Biochemist: The target is a primosomal protein from Gammaproteobacteria: MTKKQEKPSNPPSSEQPSLADAPKEVQLAVDLIYLLETHEIEPEIALSALEIVKNDLLAKLNQHK

The starting design is a 93-residue minibinder: SIRRPIRIMRTVFRRFAGRIRGHLAAGDYDRAGAFASRLILYSVRDLRAMRATPGFSDANERALRSIFQDMIRFFQEQGGFDREIAALRRALA

Modelled complex:
Amino acid sequence: MTKKQEKPSNPPSSEQPSLADAPKEVQLAVDLIYLLETHEIEPEIALSALEIVKNDLLAKLNQHK
Amino acid sequence: SIRRPIRIMRTVFRRFAGRIRGHLAAGDYDRAGAFASRLILYSVRDLRAMRATPGFSDANERALRSIFQDMIRFFQEQGGFDREIAALRRALA
């Protein structure tokens, strides 16, 4: 009875009720990926748009000066 | 037309399946679970919406059932996704 590390074959969602179990940023990222795929957005365009979003969010975080 | 949403569902499945495999291989079970959970949520929602659309055909139903059966097979191959498999089977009932 010595091999315990086999267990990782079980993903977390199969063990627990799948309520809001993932961190909010993971849930948001998956939803953003779904949106990009359903609108068939080219990856290069999506990356450019996400850079704009990133910079806007950084500016918002710095507004406390 | 329902043909584009059905094609998109298969594309999303292929993309999410790749992400799930990658995250499982990296030991990132939280991310694998998030992709799996959202795939089920969106697929079941979209199946129900398409079935309710005027003009939905037997051919559309067969295509959607084929995608759902491929999803079930994918989750069976990974192991540990019994709840996801059950949700897909319930939606097909």

What does the site look like?

Structural biologist: The complexes are computed models, so structures and binding outcomes alike are predictions rather than measurements. Two binder helices lie against a helical stretch of the target. From helix 1, Ile8, Val12 and Phe16 cover the target's Thr38, Tyr34 and Val30, while arginines pair with its Glu37 and Glu40. From helix 2, Phe35 meets target Val30 and Ile33, Arg38 and Tyr42 engage target Asp31, and Arg45 and Asp46 hydrogen-bond to target Tyr34.

Biochemist: Would the binder edit Y29I disrupt binding?

Structural biologist: No, predicted binding looks undisturbed. Tyr29 in helix 2 rests against target Pro8 and Pro12, whereas isoleucine only grazes target Pro17 in a shifted pose. Those proline contacts seem dispensable. The starting design remains the running best.

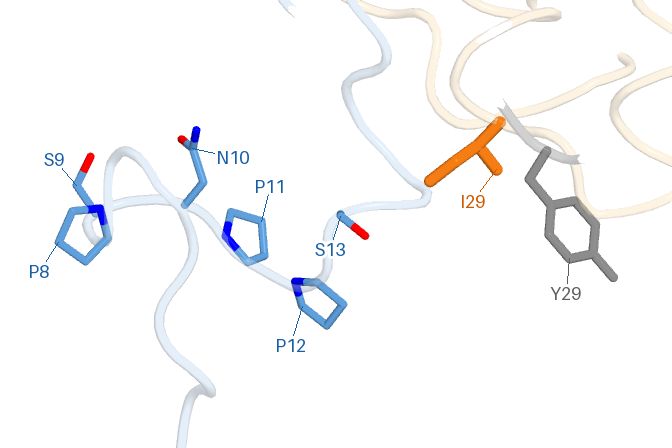
Y29I is shown with target Pro8 through Ser13, with the old side chain gray, the new one orange and target residues blue. Here and below, any dashes link polar atoms that lie close in one sampled model; some don't hold up in repeat predictions, and the text doesn't count them.

Biochemist: Will F35L let the binder engage the target more strongly?

Structural biologist: No, far less strongly, by prediction. Phe35 lies against target Val30 and Ile33, and the leucine mutant has no reliable placement. Leucine is also hydrophobic, so its shape or shorter reach may be the problem. Phe35 stays.

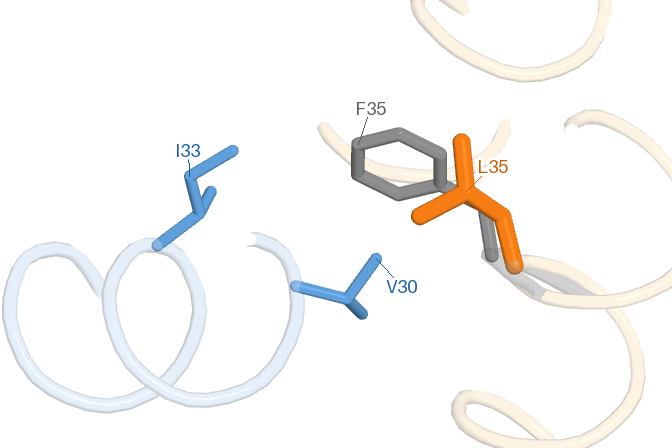
F35L is overlaid on the earlier pose beside target Val30 and Ile33.

Biochemist: Does the F81I and E84L mutant enhance binding?

Structural biologist: No, it sharply reduces predicted binding, and its pose is uncertain. Neither Phe81, in a binder loop, nor Glu84, in helix 4, touches the target consistently, so contacts don't explain the loss. Both edits are dropped.

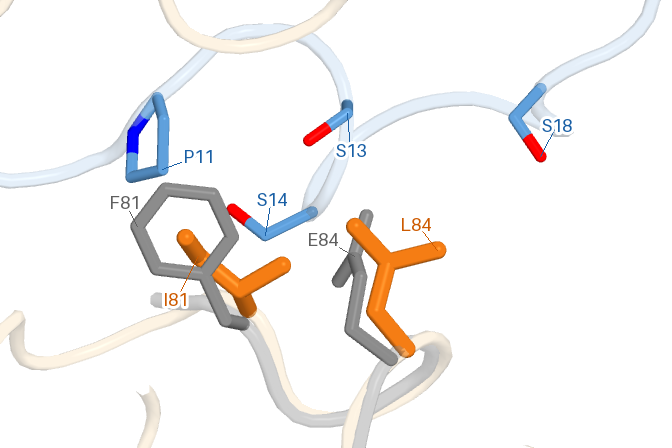
F81I and E84L are overlaid on the earlier pose with target Pro11, Ser13, Ser14 and Ser18.

Biochemist: Should the F16H mutant bind worse than the running best?

Structural biologist: No, it is expected to bind about the same. Histidine gives up Phe16's packing against target Val30 and Tyr34 and just brushes Glu37. The pose shifts, and binder Arg19 gains a salt bridge to target Glu37 while Arg7 loses its bridge to target Glu40. These changes may offset each other. Phe16 stays.

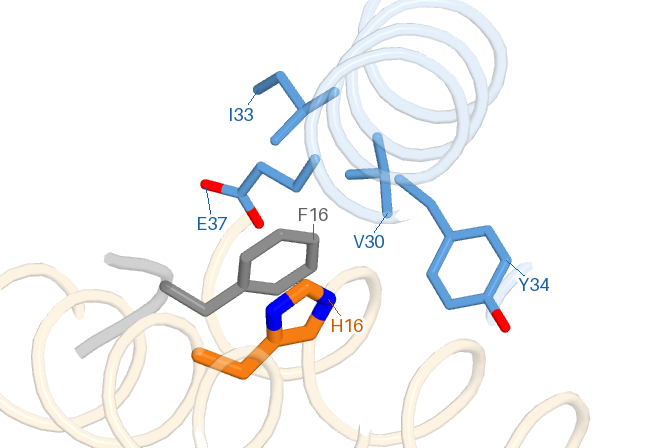
F16H is shown with target Val30, Ile33, Tyr34 and Glu37.

Biochemist: Should D30I go into the affinity-maturation round?

Structural biologist: Yes, it seems to boost predicted binding. Asp30 in helix 2 has no stable partner, but isoleucine settles against target Ala22, whose methyl group plausibly prefers a nonpolar neighbour. Binder Val12 and Arg19 also gain contacts with target Glu37, though Arg45 loses its hydrogen bond to target Tyr34. This mutant becomes the running best.

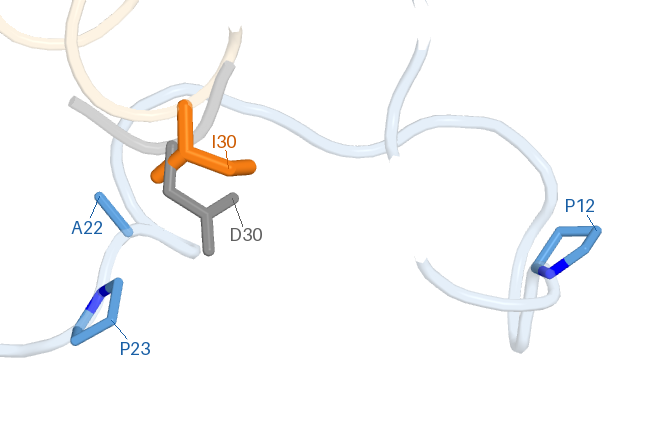
D30I is shown with target Pro12, Ala22 and Pro23.

Biochemist: Do S37Y and R38N together strengthen the binder's hold?

Structural biologist: No, modelled binding stays roughly where it was. In helix 2, position 37 contacts target Leu19 either way. Asn38 replaces arginine's salt bridge to target Asp31 with a hydrogen bond, still touches target Val30 and adds Tyr34. The pose moves, and binder Phe16 reaches target Ile33. Extra packing may compensate for the lost charge pair, but neither edit is kept.

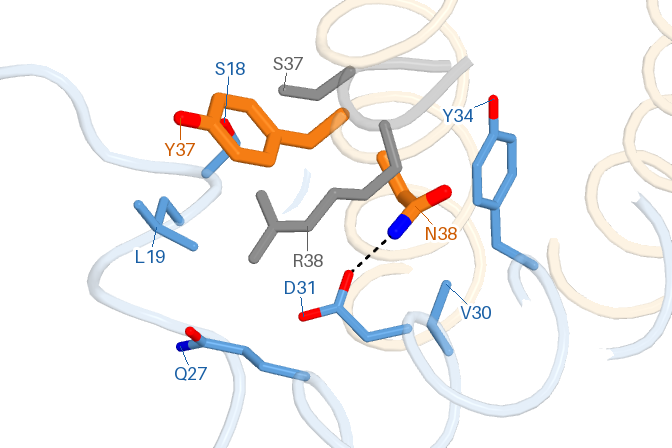
S37Y and R38N are shown with target Leu19, Val30, Asp31 and Tyr34.

Biochemist: Would Y29D disrupt binding?

Structural biologist: No, binding looks undisturbed in the model. Binder Tyr29 now only skims target Gln5, and aspartate sits against target Pro17. With aromatic, aliphatic and acidic side chains faring alike, this position appears tolerant. Tyr29 stays.

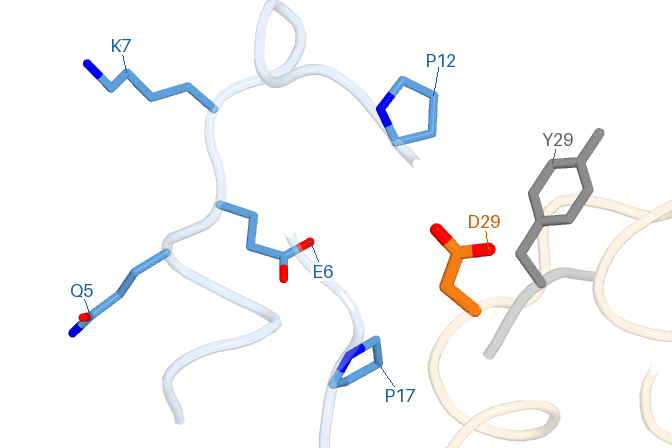
Y29D is shown with target Gln5, Pro12 and Pro17.

Biochemist: Will D46Y let the binder engage more strongly?

Structural biologist: No, it is predicted to engage much less strongly. Asp46 in helix 2 hydrogen-bonds to target Tyr34, and the mutant finds no convincing pose. A small carboxylate suits that hydroxyl, whereas a bulky ring may crowd it. The edit is dropped.

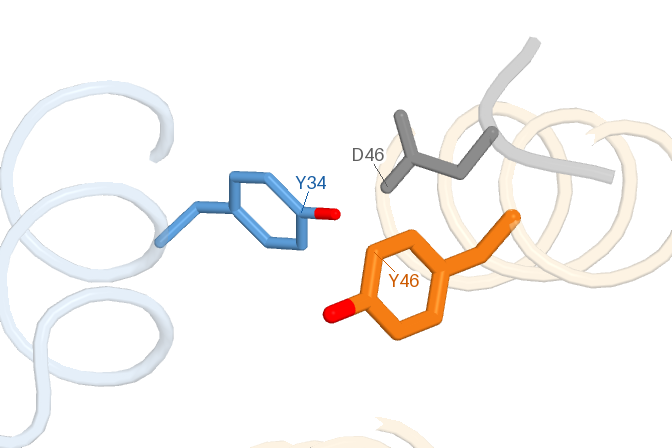
D46Y is shown with target Tyr34.

Biochemist: Does the I8Y mutant enhance binding?

Structural biologist: No, it greatly reduces computed binding. Ile8 in helix 1 fits against target Thr38 and Glu40. Tyrosine keeps only the Glu40 contact, and binder Arg4 loses its salt bridge to that glutamate. The ring probably fits this spot poorly, and Ile8 stays.

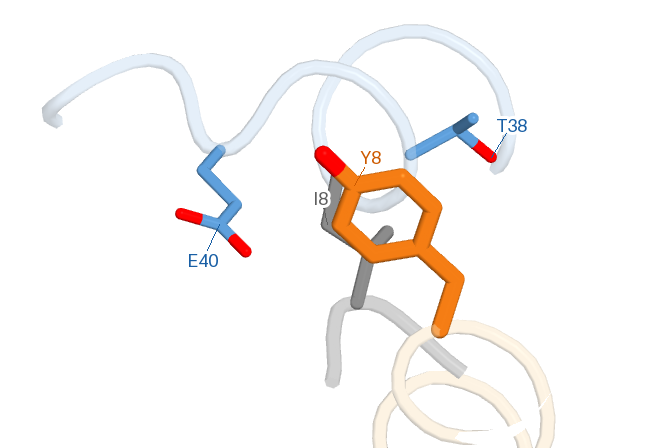
I8Y is shown with target Thr38 and Glu40.

Biochemist: In deciding what to keep, should we expect F81Y with R83E to bind worse than the running best?

Structural biologist: Yes, the prediction is worse. The loop's Tyr81 gains packing and a hydrogen bond with target Gln16, while Glu83 in helix 4 loses arginine's faint touch on target Ser18. Binder Arg45 regains its bond to target Tyr34, but Val12 loses target Glu37. Adding negative charge against an acidic target might hurt, though neither edit is isolated. Both are dropped.

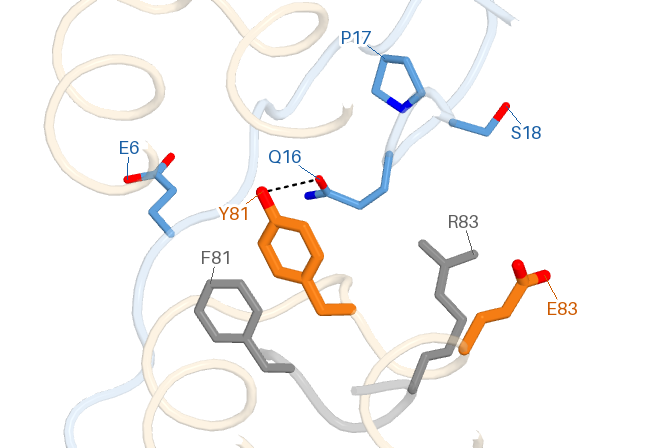
F81Y and R83E are shown with target Glu6, Gln16, Pro17 and Ser18.

Biochemist: Should R19D with I30W go into affinity maturation?

Structural biologist: No, the pair seems to undermine predicted binding severely, leaving no dependable pose. Arg19 in helix 1 pairs with target Glu37, which aspartate could repel. Tryptophan may also be too large where Ile30 meets target Ala22. Either could be responsible, and neither is kept.

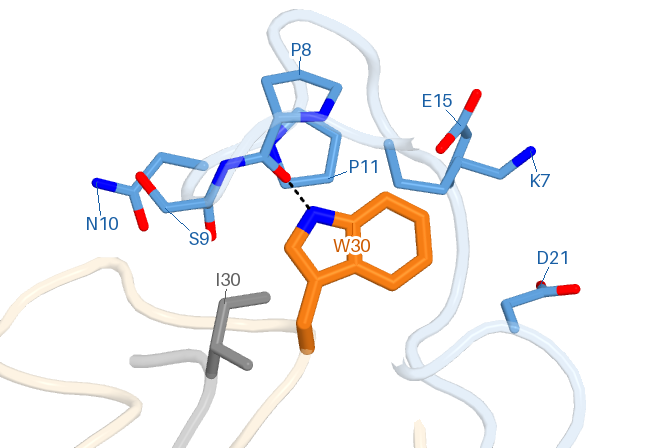
I30W is shown with target Lys7 through Pro11, Glu15 and Asp21.

Biochemist: Do G33L and E84L strengthen the hold on the target?

Structural biologist: No, predicted binding gets far weaker, and the placement becomes uncertain. Gly33 in helix 2 lightly touches target Leu19, so leucine may lack room there. Binder Glu84 has no lasting target contact, but its edit could contribute too. The running best stands.

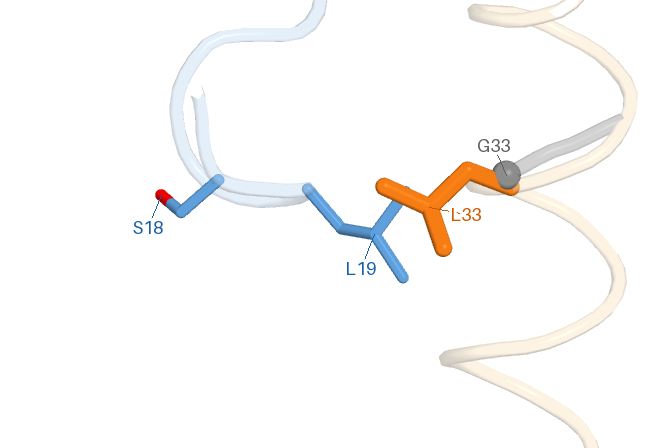
G33L is overlaid on the earlier pose beside target Ser18 and Leu19.

Biochemist: Would I8E with E84K disrupt binding?

Structural biologist: Yes, modelled binding is badly disrupted, with no trustworthy pose. Glutamate would put a negative charge where Ile8 meets target Thr38 and Glu40, so repulsion is plausible. The effect of E84K, at a position without a regular target partner, can't be separated out. Both are dropped.

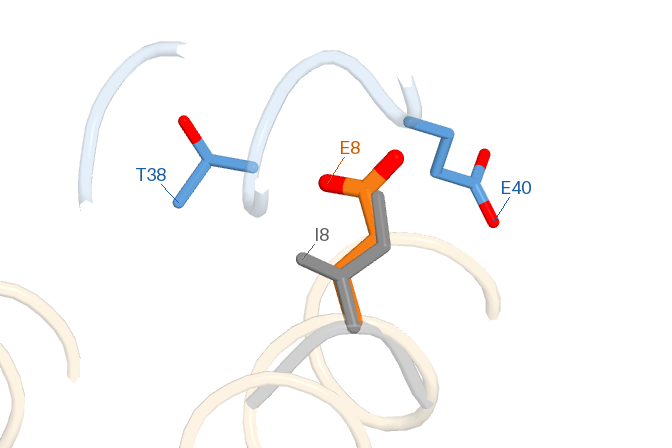
I8E is overlaid on the earlier pose beside target Thr38 and Glu40.

Biochemist: Will A34V let the binder engage more strongly?

Structural biologist: Yes, more strongly, according to the prediction. Ala34 in helix 2 only grazes target Leu19, Ala22, Val26 and Val30. Valine makes firmer contact with Val26 and Val30, probably filling a hydrophobic gap with its extra methyl groups. Although binder Val12 loses target Glu37, A34V joins D30I in the running best.

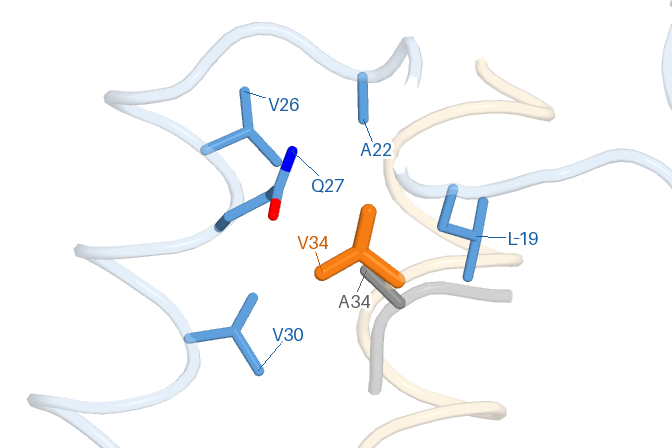
A34V is shown with target Leu19, Ala22, Val26 and Val30.

Biochemist: Does the R31T and F35M mutant enhance binding?

Structural biologist: Yes, it enhances predicted binding. In helix 2, Thr31 keeps arginine's contact with target Val26, while Met35 keeps target Val30 but releases Ile33. Binder Phe16 picks up that isoleucine, and Val12 gains target Glu37 and Thr38. Long, flexible methionine may fit where branched leucine does not and let helix 1 settle, but the background differs and neither edit can take sole credit. Both carry forward.

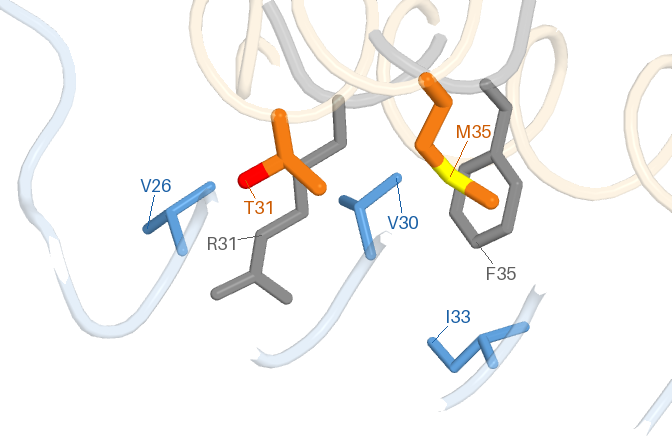
R31T and F35M are shown with target Val26, Val30 and Ile33.

Biochemist: Should the V34A mutant bind worse than the running best?

Structural biologist: Yes, it is expected to bind worse. Valine's packing against target Val26 and Val30 fades to glancing contacts with those residues and Ala22, and binder Arg19 loses its contact with target Ile33. This reversal supports the idea that alanine underfills the space. Val34 stays.

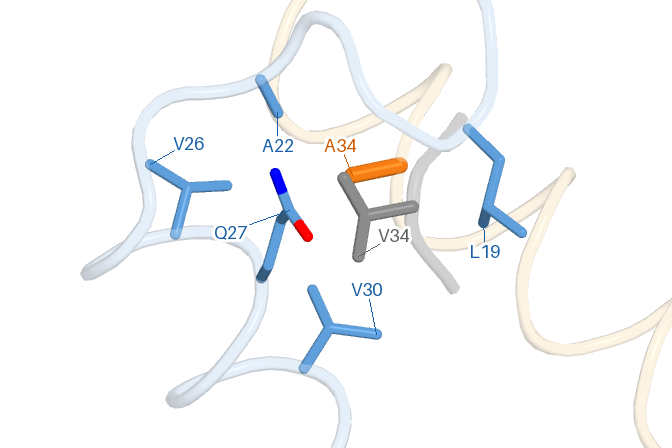
V34A is shown with target Leu19, Ala22, Val26 and Val30.

Biochemist: Which design comes out best overall?

Structural biologist: The one carrying D30I, R31T, A34V and F35M. It is predicted to bind far better than the start, with a confidently modelled interface: SIRRPIRIMRTVFRRFAGRIRGHLAAGDYITAGVMASRLILYSVRDLRAMRATPGFSDANERALRSIFQDMIRFFQEQGGFDREIAALRRALA

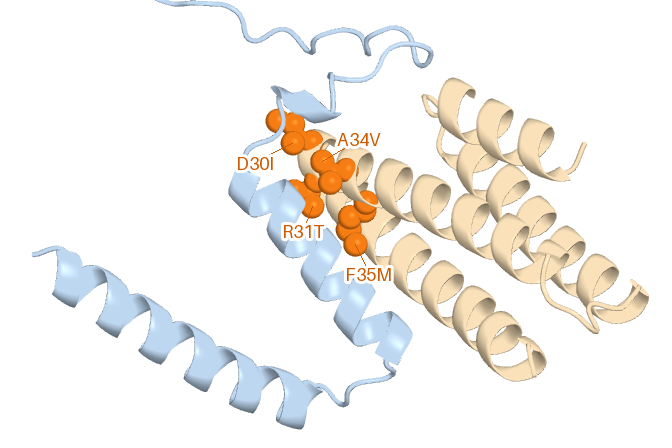
The final complex shows the target in pale blue, the binder in pale orange and side chains that differ from the start as orange spheres.

Biochemist: So what does this target want from a binder?

Structural biologist: The predictions favor closely fitted nonpolar packing bordered by positive charge. On binder helix 2, that means moderately sized side chains: Ile30 against target Ala22, and Thr31, Val34 and Met35 over target Val26 and Val30. On helix 1, hydrophobic Ile8, Val12 and Phe16 cover the target from Val30 to Glu40. Binder Arg4 pairs with target Glu40, Arg15 and Arg19 with target Glu37, and Arg38 with target Asp31, which also takes a hydrogen bond from binder Tyr42.

Binder position 29 appears permissive, and histidine at 16 is tolerated, as is S37Y with R38N. The predictions disfavor tyrosine at 8 or 46, leucine at 35 and alanine at 34. With less certainty, because the edits come in pairs, they also argue against acidic residues at 8, 19 or 83, tryptophan at 30, leucine at 33, and replacing Phe81 or Glu84.